Q: The target is a conjugal transfer protein, with this sequence: MNTKIRSRTSFPRVLEENLYQAYQEGKRSVDFLLLFPVSEQERDQIILQVKSYSVVLDAKWRFGTVLFTAYIRH

The starting design is an antibody Fv: VH: QVQLQQSGAEVKKPGESLKISCEASGYSLTDFWIGWVRQMPGKGLEWMGIIFLGNGYTRYSPPFQGQVTITADRSITTAYLEWSSLKASDTAMYYCARYAIDENAIGFDPWGQGTLVTVSS VL: DIQMTQSPDSLAVSLGERATINCESSQTLLIESFDENFLAWYQQKPGQPPKLLISWASIRASGVPDRFSGSGSGTSFTLTISSLQAEDVAVYYCQQSFDKHLTFGQGTRLEIK

The two are predicted to dock like this:
């Protein structure tokens, strides 16, 4: 399951909705690509926020943004 | 419409300091990246570093780490490139550019007009 | 760091003919889960700043003529000009932004034959 998030403003809502949907569908993970500028400092804050919804996270800073995988616990 | 305006051409001597500017206009927010790119005479493009105007976070290309300083003044949406002690080998054209990231764009757009820096004895 | 190598270094093409410029990366630029390549192309005309032509390997920037197209994936990419115009005389650069250190190709000079 993979999702592009198009703005900083929509990020919290889209993140939560997709994590919940993936859980309901029995998915093992969700990949997210952020289509807006993100610093490495902000990546670390995102990691902390996502961990409140899921158990395991693999996040990478691509030049100027972030790609991450959230692993769903069932 | 977004535009980047760079400071004017510079003629300097080795050992002098220099700070050149890149002013962004047409923006309503400061949550975007400005990059600096060097082009030595007759040569290609070299990425030097990037700064996030929103919080001043910077990342340098390894050859430029410790050789230049990139800063910003968020209040006037301006990025700066600074040398503490210029060398003759710093003679080049220097561009600033916004690094765009969205569904349709990934890359530098727009670009400033360039600042020619000439360093000679 | 990811090295970007263009070929040829220069080429001459007759007006109205097809021009092809290749770019290879030392590592993949593809994120398989999204089928997205972190690759851009730029045009630099004499005496001008560079101009973004192509994003995401294949998406034309606003105002770029249809004769410009980008293709390829992974480590091998191509910029094609389907019918060369006089105004296309320039140096062309590819650029990767897959990792934390952005790199450009060395450039390809395009001239009219």
């Amino acid at each position: 399951m993979n999702t592009k998030i198009r703005s900083r403003t929509s990020f919290p809502r889209v993140l939560e909705e997709n994590l919940y949907q993936a859980y309901q569908e029995g998915k093992r993970s969700v990949d997210f690509l952020l289509l807006f500028p993100v610093s490495e400092q902000e990546r670390d804050q995102i990691i902390l926020q996502v961990k409140s919804y899921s158990v395991v996270l693999d996040a990478k800073w691509r030049f100027g943004t972030v790609l991450f995988t959230a692993y769903i616990r069932h | 419409q977004v535009q980047l305006q760079q400071s004017g051409a510079e003629v300097k001597k080795p050992g002098e300091s220099l700070k050149i500017s890149c002013e962004a206009s047409g923006y309503s927010l400061t949550d975007f990246w400005i990059g600096w790119v060097r082009q030595m005479p007759g040569k290609g493009l070299e990425w030097m570093g990037i700064i996030f105007l929103g919080n001043g976070y910077t990342r340098y290309s390894p050859p430029f780490q410790g050789q230049v300083t990139i800063t910003a003044d968020r209040s006037i949406t301006t990025a700066y490139l600074e040398w503490s002690s210029l060398k003759a080998s710093d003679t080049a054209m220097y561009y600033c550019a916004r690094y765009a990231i969205d569904e349709n764009a990934i890359g530098f757009d727009p670009w400033g007009q360039g600042t020619l820096v000439t360093v000679s004895s | 760091d990811i090295q970007m190598t263009q070929s040829p270094d220069s080429l001459a093409v007759s007006l109205g003919e097809r021009a092809t410029i290749n770019c290879e990366s030392s590592q993949t630029l593809l994120i398989e889960s999204f089928d997205e390549n972190f690759l851009a192309w730029y045009q630099q005309k004499p005496g001008q700043p560079p101009k973004l032509l192509i994003s995401w390997a294949s998406i034309r920037a606003s105002g770029v003529p249809d004769r410009f197209s980008g293709s390829g994936s992974g480590t091998s990419f191509t910029l094609t000009i389907s019918s060369l115009q006089a105004e296309d005389v320039a140096v062309y650069y590819c650029q990767q932004s897959f990792d934390k250190h952005l790199t450009f190709g060395q450039g390809t000079r395009l001239e009219i034959k």

How does it sit on the target?

A: The structures here are modeled, so every effect on binding is a prediction rather than a measurement. Numbering runs sequentially along each chain, not by an antibody scheme.

Target Phe63 sits between the antibody chains, against heavy Trp47, Ile50 and Tyr99 and light Ser97 and Leu102. The heavy loops cover much of target Leu35 to Gln41 and form salt bridges with target Arg6, Arg8 and Glu40. CDR-L1 lies across the target's strands.

Q: What happens with heavy N55D?

A: Heavy Asn55, in CDR-H2, hydrogen-bonds to target Ser39 and Gln41. The mutant is predicted to bind better and becomes the baseline. Aspartate keeps only the Ser39 bond. A charged acceptor may suit that hydroxyl better than a neutral amide does.

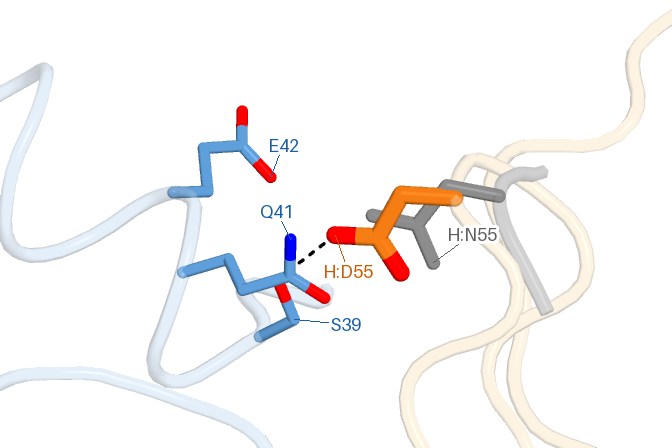
Heavy N55D is shown with the old side chain gray, the new one orange, and target Ser39, Gln41 and Glu42 blue. Dashes in these pictures mark polar contacts in a single prediction; only those that persist from model to model count as bonds in the text.

Q: What about heavy D55N/I101H?

A: This reverses the mutation beside target Ser39 and replaces Ile101 of CDR-H3, which rests against target Leu35, Phe36 and Thr65. Predicted binding is far worse, so the baseline stays. No reliable pose emerges from which to read contacts. A larger, polar histidine may fit that mostly hydrophobic patch poorly, though giving up the aspartate probably costs something too.

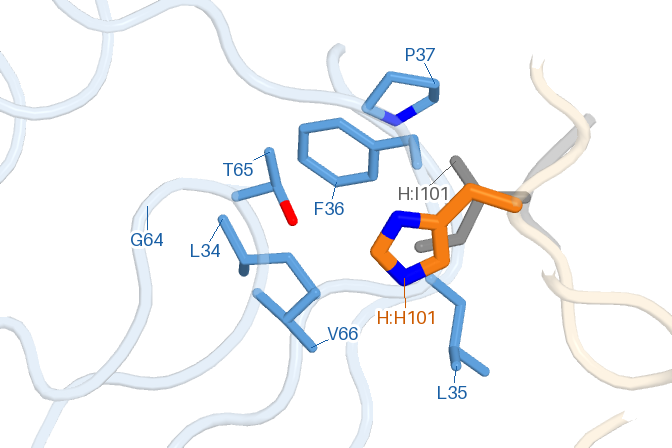
Heavy I101H is shown with target Leu34 to Pro37 and Gly64 to Val66.

Q: How does light S33G/F34G fare?

A: In CDR-L1, the Ser33 backbone hydrogen-bonds to target Asn2, while Phe34 spreads over target Asn2 to Lys4, Asp31 to Leu33, and Leu67. The pair is predicted to bind about as well as the baseline and is not kept.

Light Gly33 makes a backbone bond with target Met1, and light Gly34 only grazes target Asn2. Meanwhile, light Ile31 and Glu36 settle against target Leu33, and light Glu32 gains a salt bridge with target Lys60. A more flexible loop may be making up for the missing ring.

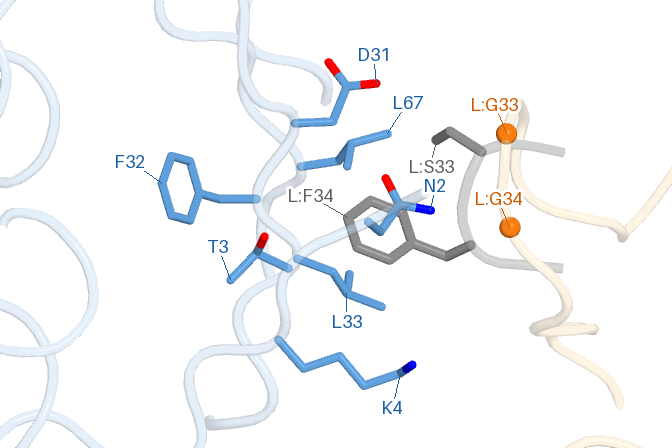
Light S33G/F34G is shown with target Asn2 to Lys4, Asp31 to Leu33, and Leu67.

Q: And heavy W33A/I101V?

A: Trp33, in CDR-H1, contacts target Pro37, Val38, Ser39, Trp61 and Gly64, and hydrogen-bonds to the Gly64 backbone. Heavy Ile101 touches target Leu35, Phe36 and Thr65. This design is predicted to bind better, and both mutations join heavy N55D in the baseline.

The alanine has no lasting target contact, but heavy Phe52 picks up target Val38, Trp61 and Gly64. The valine lies against target Leu35, Phe36 and Pro37. Heavy Asp31 loses its packing with target Arg8, and light Ser97 its backbone bond with target Phe63. Smaller side chains may let the target settle against heavy Phe52, although neither mutation can be credited alone.

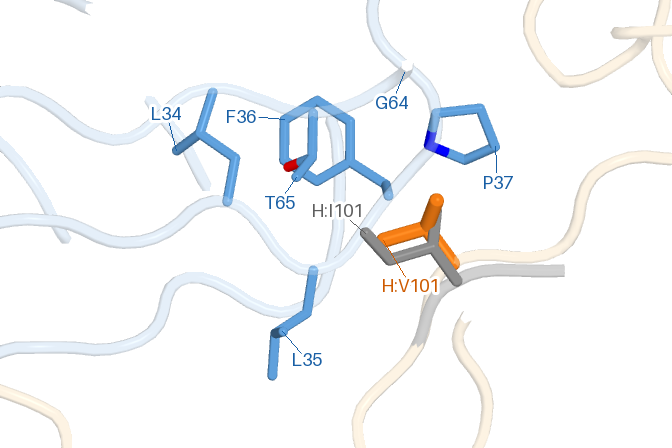
Heavy I101V is shown with target Leu34 to Pro37, Gly64 and Thr65.

Q: The next step is light S97A. What does it do?

A: Ser97, in CDR-L3, sits against target Phe63. Predicted binding is essentially unchanged, and serine stays. Alanine just brushes target Arg62 and Phe63, suggesting that the hydroxyl contributes little.

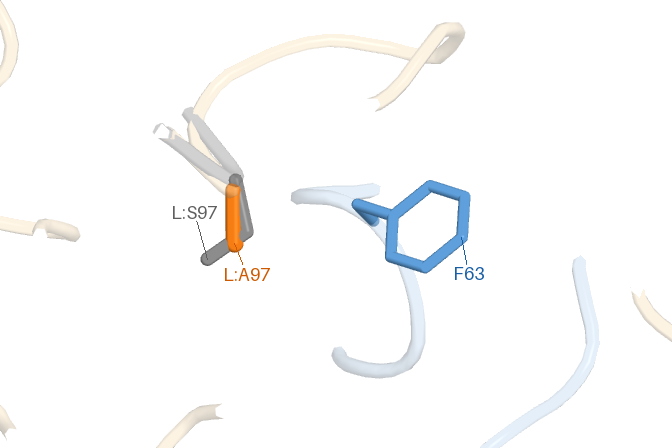
Light S97A is shown beside target Phe63.

Q: What if it comes as heavy D102T/light S97A?

A: Heavy Asp102, in CDR-H3, skims target Leu35, and light Ser97 contacts target Phe63. Again the design is predicted to bind about the same, and the baseline holds. Both new residues touch the target only lightly, while heavy Glu103 gains contact with target Leu35. Heavy position 102 seems too peripheral for its charge to matter much.

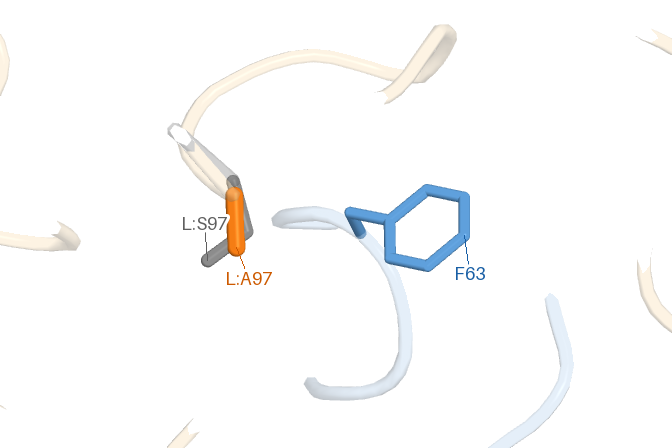
Light S97A, one mutation of this pair, is shown with target Phe63.

Q: And as light S97A/L102A?

A: Both original CDR-L3 residues lie against target Phe63. Binding is predicted to stay about level, so neither mutation is adopted. Both alanines still reach that ring and heavy Phe108 joins them, while light Phe38 loses target Thr65. The pocket may repack around the shorter side chains.

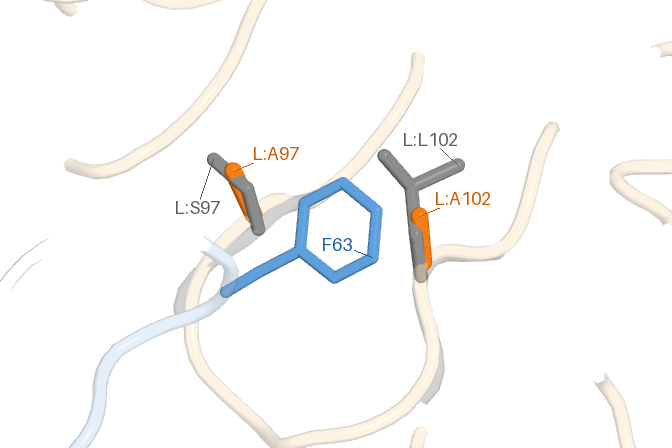
Light S97A/L102A is shown around target Phe63.

Q: What comes of heavy F52L/light F98S?

A: Heavy Phe52, in CDR-H2, covers target Pro37, Val38, Ser39, Trp61 and Gly64. Light Phe98, in CDR-L3, leans on target Arg62 and hydrogen-bonds to it through its own backbone. The pair is predicted to bind worse and is dropped.

Leucine misses target Trp61 and Gly64, and heavy Val101 loses target Pro37. Serine keeps the backbone bond but trades packing for another hydrogen bond to target Arg62. Losing either aromatic surface could explain the decline.

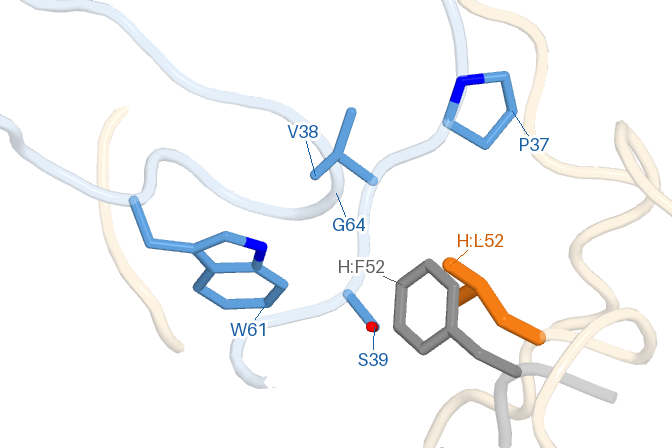
Heavy F52L is shown with target Pro37, Val38, Ser39, Trp61 and Gly64.

Q: How about heavy D31W?

A: Asp31, in CDR-H1, forms a salt bridge with target Arg8. The mutant is predicted to bind much like the baseline, which stands. Tryptophan lies against the same arginine, so aromatic packing may roughly repay the lost charge pairing.

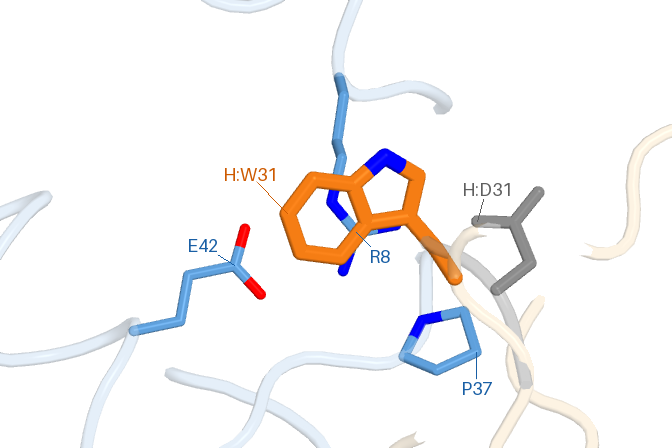
Heavy D31W is shown with target Arg8, Pro37 and Glu42.

Q: What does heavy I50M/F52L do?

A: In CDR-H2, Ile50 contacts target Phe63, while Phe52 spans target Pro37 to Ser39, Trp61 and Gly64. This design is predicted to bind far worse and is set aside.

Methionine makes no stable target contact, and leucine again misses target Trp61 and Gly64. Heavy Ala33 gains target Pro37, but light Glu36 loses its packing with target Lys4, and light Phe98 its backbone bond to target Arg62. Both steps containing heavy F52L suffer, which suggests the ring matters, and disturbing the pocket for target Phe63 may add to the cost. Neither mutation appears alone, however.

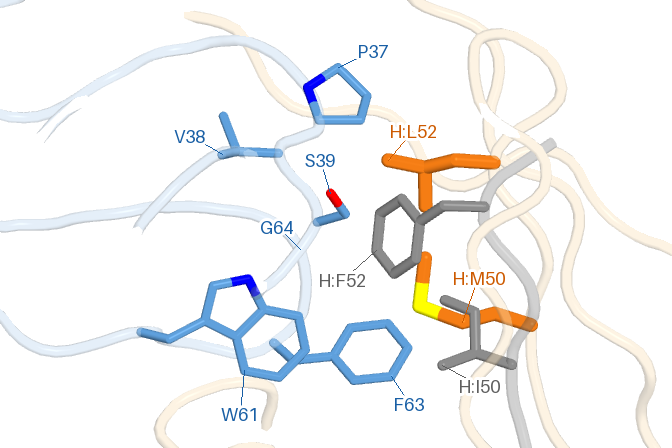
Heavy I50M/F52L is shown with target Pro37 to Ser39, Trp61, Phe63 and Gly64.

Q: What about light D99S?

A: Asp99, in CDR-L3, has only glancing contact with target Phe63. Predicted binding hardly moves, and the baseline is retained. Serine is just as marginal, and light Lys100 gains contact with target Glu40. The aspartate's charge probably does little here.

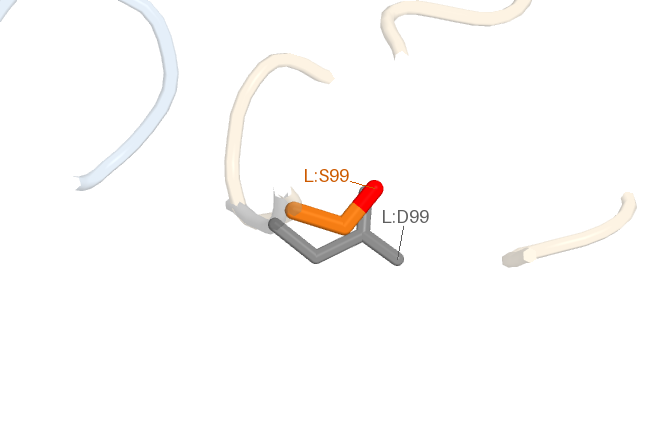
Light D99S is shown with no target residue near enough to draw.

Q: And light H101T?

A: His101, in the same loop, scarcely reaches target Phe63. This mutant is also predicted to bind about the same and is not carried forward. Threonine has no persistent target contact, and light Lys100 again meets target Glu40. The position appears to lie on the fringe of the interface.

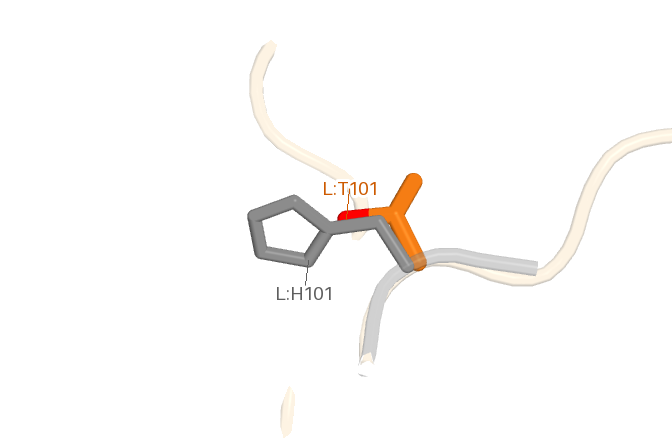
Light H101T is shown without target residues, as none lies close enough.

Q: What happens with light F38Y?

A: Phe38, in CDR-L1, rests on target Arg62 and Thr65. The prediction is for similar binding, so phenylalanine remains. Tyrosine keeps both contacts and adds a hydrogen bond to Thr65. Heavy Val101 also gains packing with target Thr65, and heavy Glu103 with target Arg6. The new bond may merely offset the cost of taking the hydroxyl out of water.

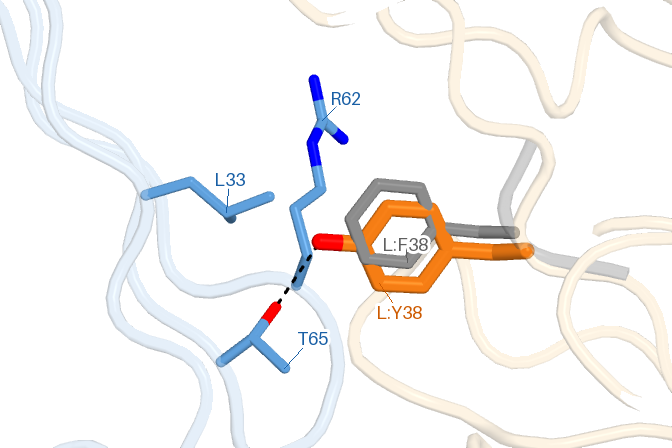
Light F38Y is shown with target Leu33, Arg62 and Thr65.

Q: How does heavy T30Y fare?

A: Thr30, in CDR-H1, hydrogen-bonds through its backbone to target Arg8. With no clear change in predicted binding, the baseline holds. Tyrosine preserves the bond and adds packing against that arginine. A backbone bond can survive a side-chain swap, but the contacts do not explain why the extra packing brings no gain.

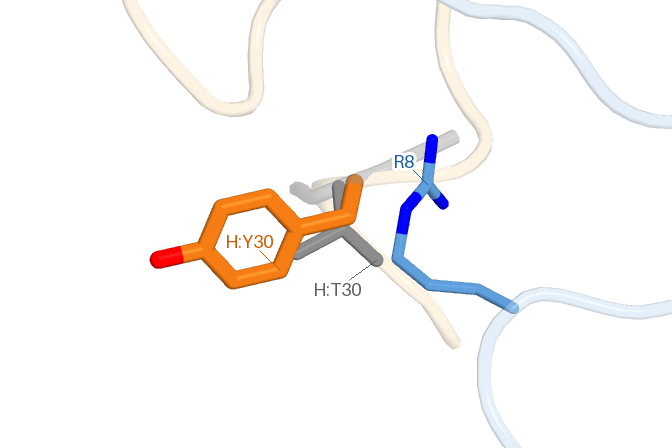
Heavy T30Y is shown beside target Arg8.

Q: And heavy F108Y?

A: Phe108, in CDR-H3, has no consistent contact with the target. The mutant is predicted to bind comparably and is not kept. Tyrosine only grazes target Phe63, probably too lightly to matter.

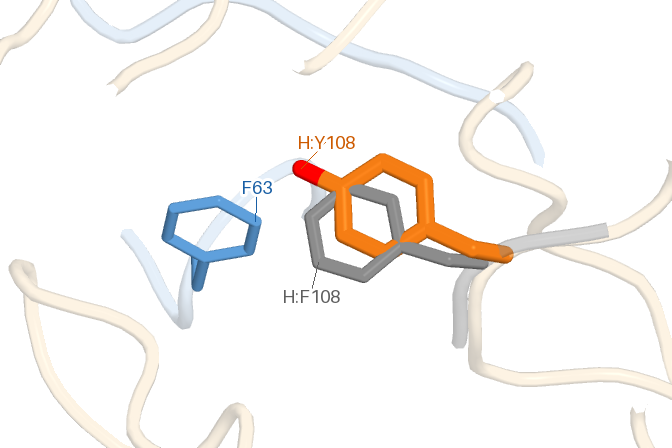
Heavy F108Y is shown near target Phe63.

Q: What about light F34W/W56N?

A: Light Phe34 covers target Asn2 to Lys4, Asp31 to Leu33, and Leu67. Trp56, in CDR-L2, lies against target Leu35. The pair is predicted to bind far worse, leaving the baseline in place.

The new tryptophan touches the same residues as the phenylalanine, but asparagine loses hold of target Leu35. Light Glu36 and Phe38 lose packing with target Lys4 and Thr65 respectively, and light Phe98 loses its backbone bond to target Arg62. Uncovering the leucine is a plausible cause, though a bulkier ring at light position 34 could also shift the chain.

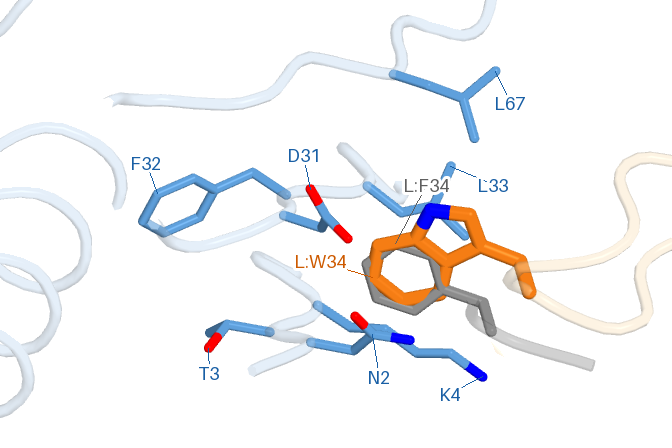
Light F34W is shown with target Asn2 to Lys4, Asp31 to Leu33, and Leu67.

Q: Which design comes out best overall?

A: The one carrying heavy W33A/N55D/I101V, with the light chain unchanged. It is predicted to bind better than the start, and its interface is modeled with confidence.

Its sequence is: VH: QVQLQQSGAEVKKPGESLKISCEASGYSLTDFAIGWVRQMPGKGLEWMGIIFLGDGYTRYSPPFQGQVTITADRSITTAYLEWSSLKASDTAMYYCARYAVDENAIGFDPWGQGTLVTVSS VL: DIQMTQSPDSLAVSLGERATINCESSQTLLIESFDENFLAWYQQKPGQPPKLLISWASIRASGVPDRFSGSGSGTSFTLTISSLQAEDVAVYYCQQSFDKHLTFGQGTRLEIK

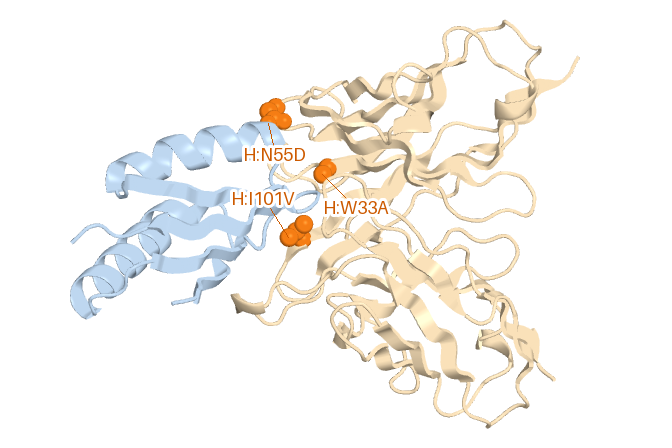
The whole final complex is shown with the target pale blue, the binder pale orange, and side chains that differ from the start as orange spheres.

Q: So what does this target want from a binder?

A: The predictions favor a hydrophobic pocket for target Phe63, lined by heavy Trp47, Ile50 and Tyr99. Beside it, they favor an aromatic ring at heavy 52, with a small residue at heavy 33 and a compact aliphatic one at heavy 101 taken together. Aspartate is preferred to asparagine at heavy 55, facing target Ser39. The best design also keeps light Trp56 on target Leu35, light Phe98 on target Arg62, and salt bridges to target Lys4, Arg6, Arg8 and Glu40.

Changes on the fringe and added rings beside target Arg8 bring no predicted gain, and even the broad contacts of light Phe34 appear replaceable. The predictions argue against histidine at heavy 101, methionine at heavy 50, and removing the rings at heavy 52, light 56 or light 98, though each of those warnings rests on paired mutations.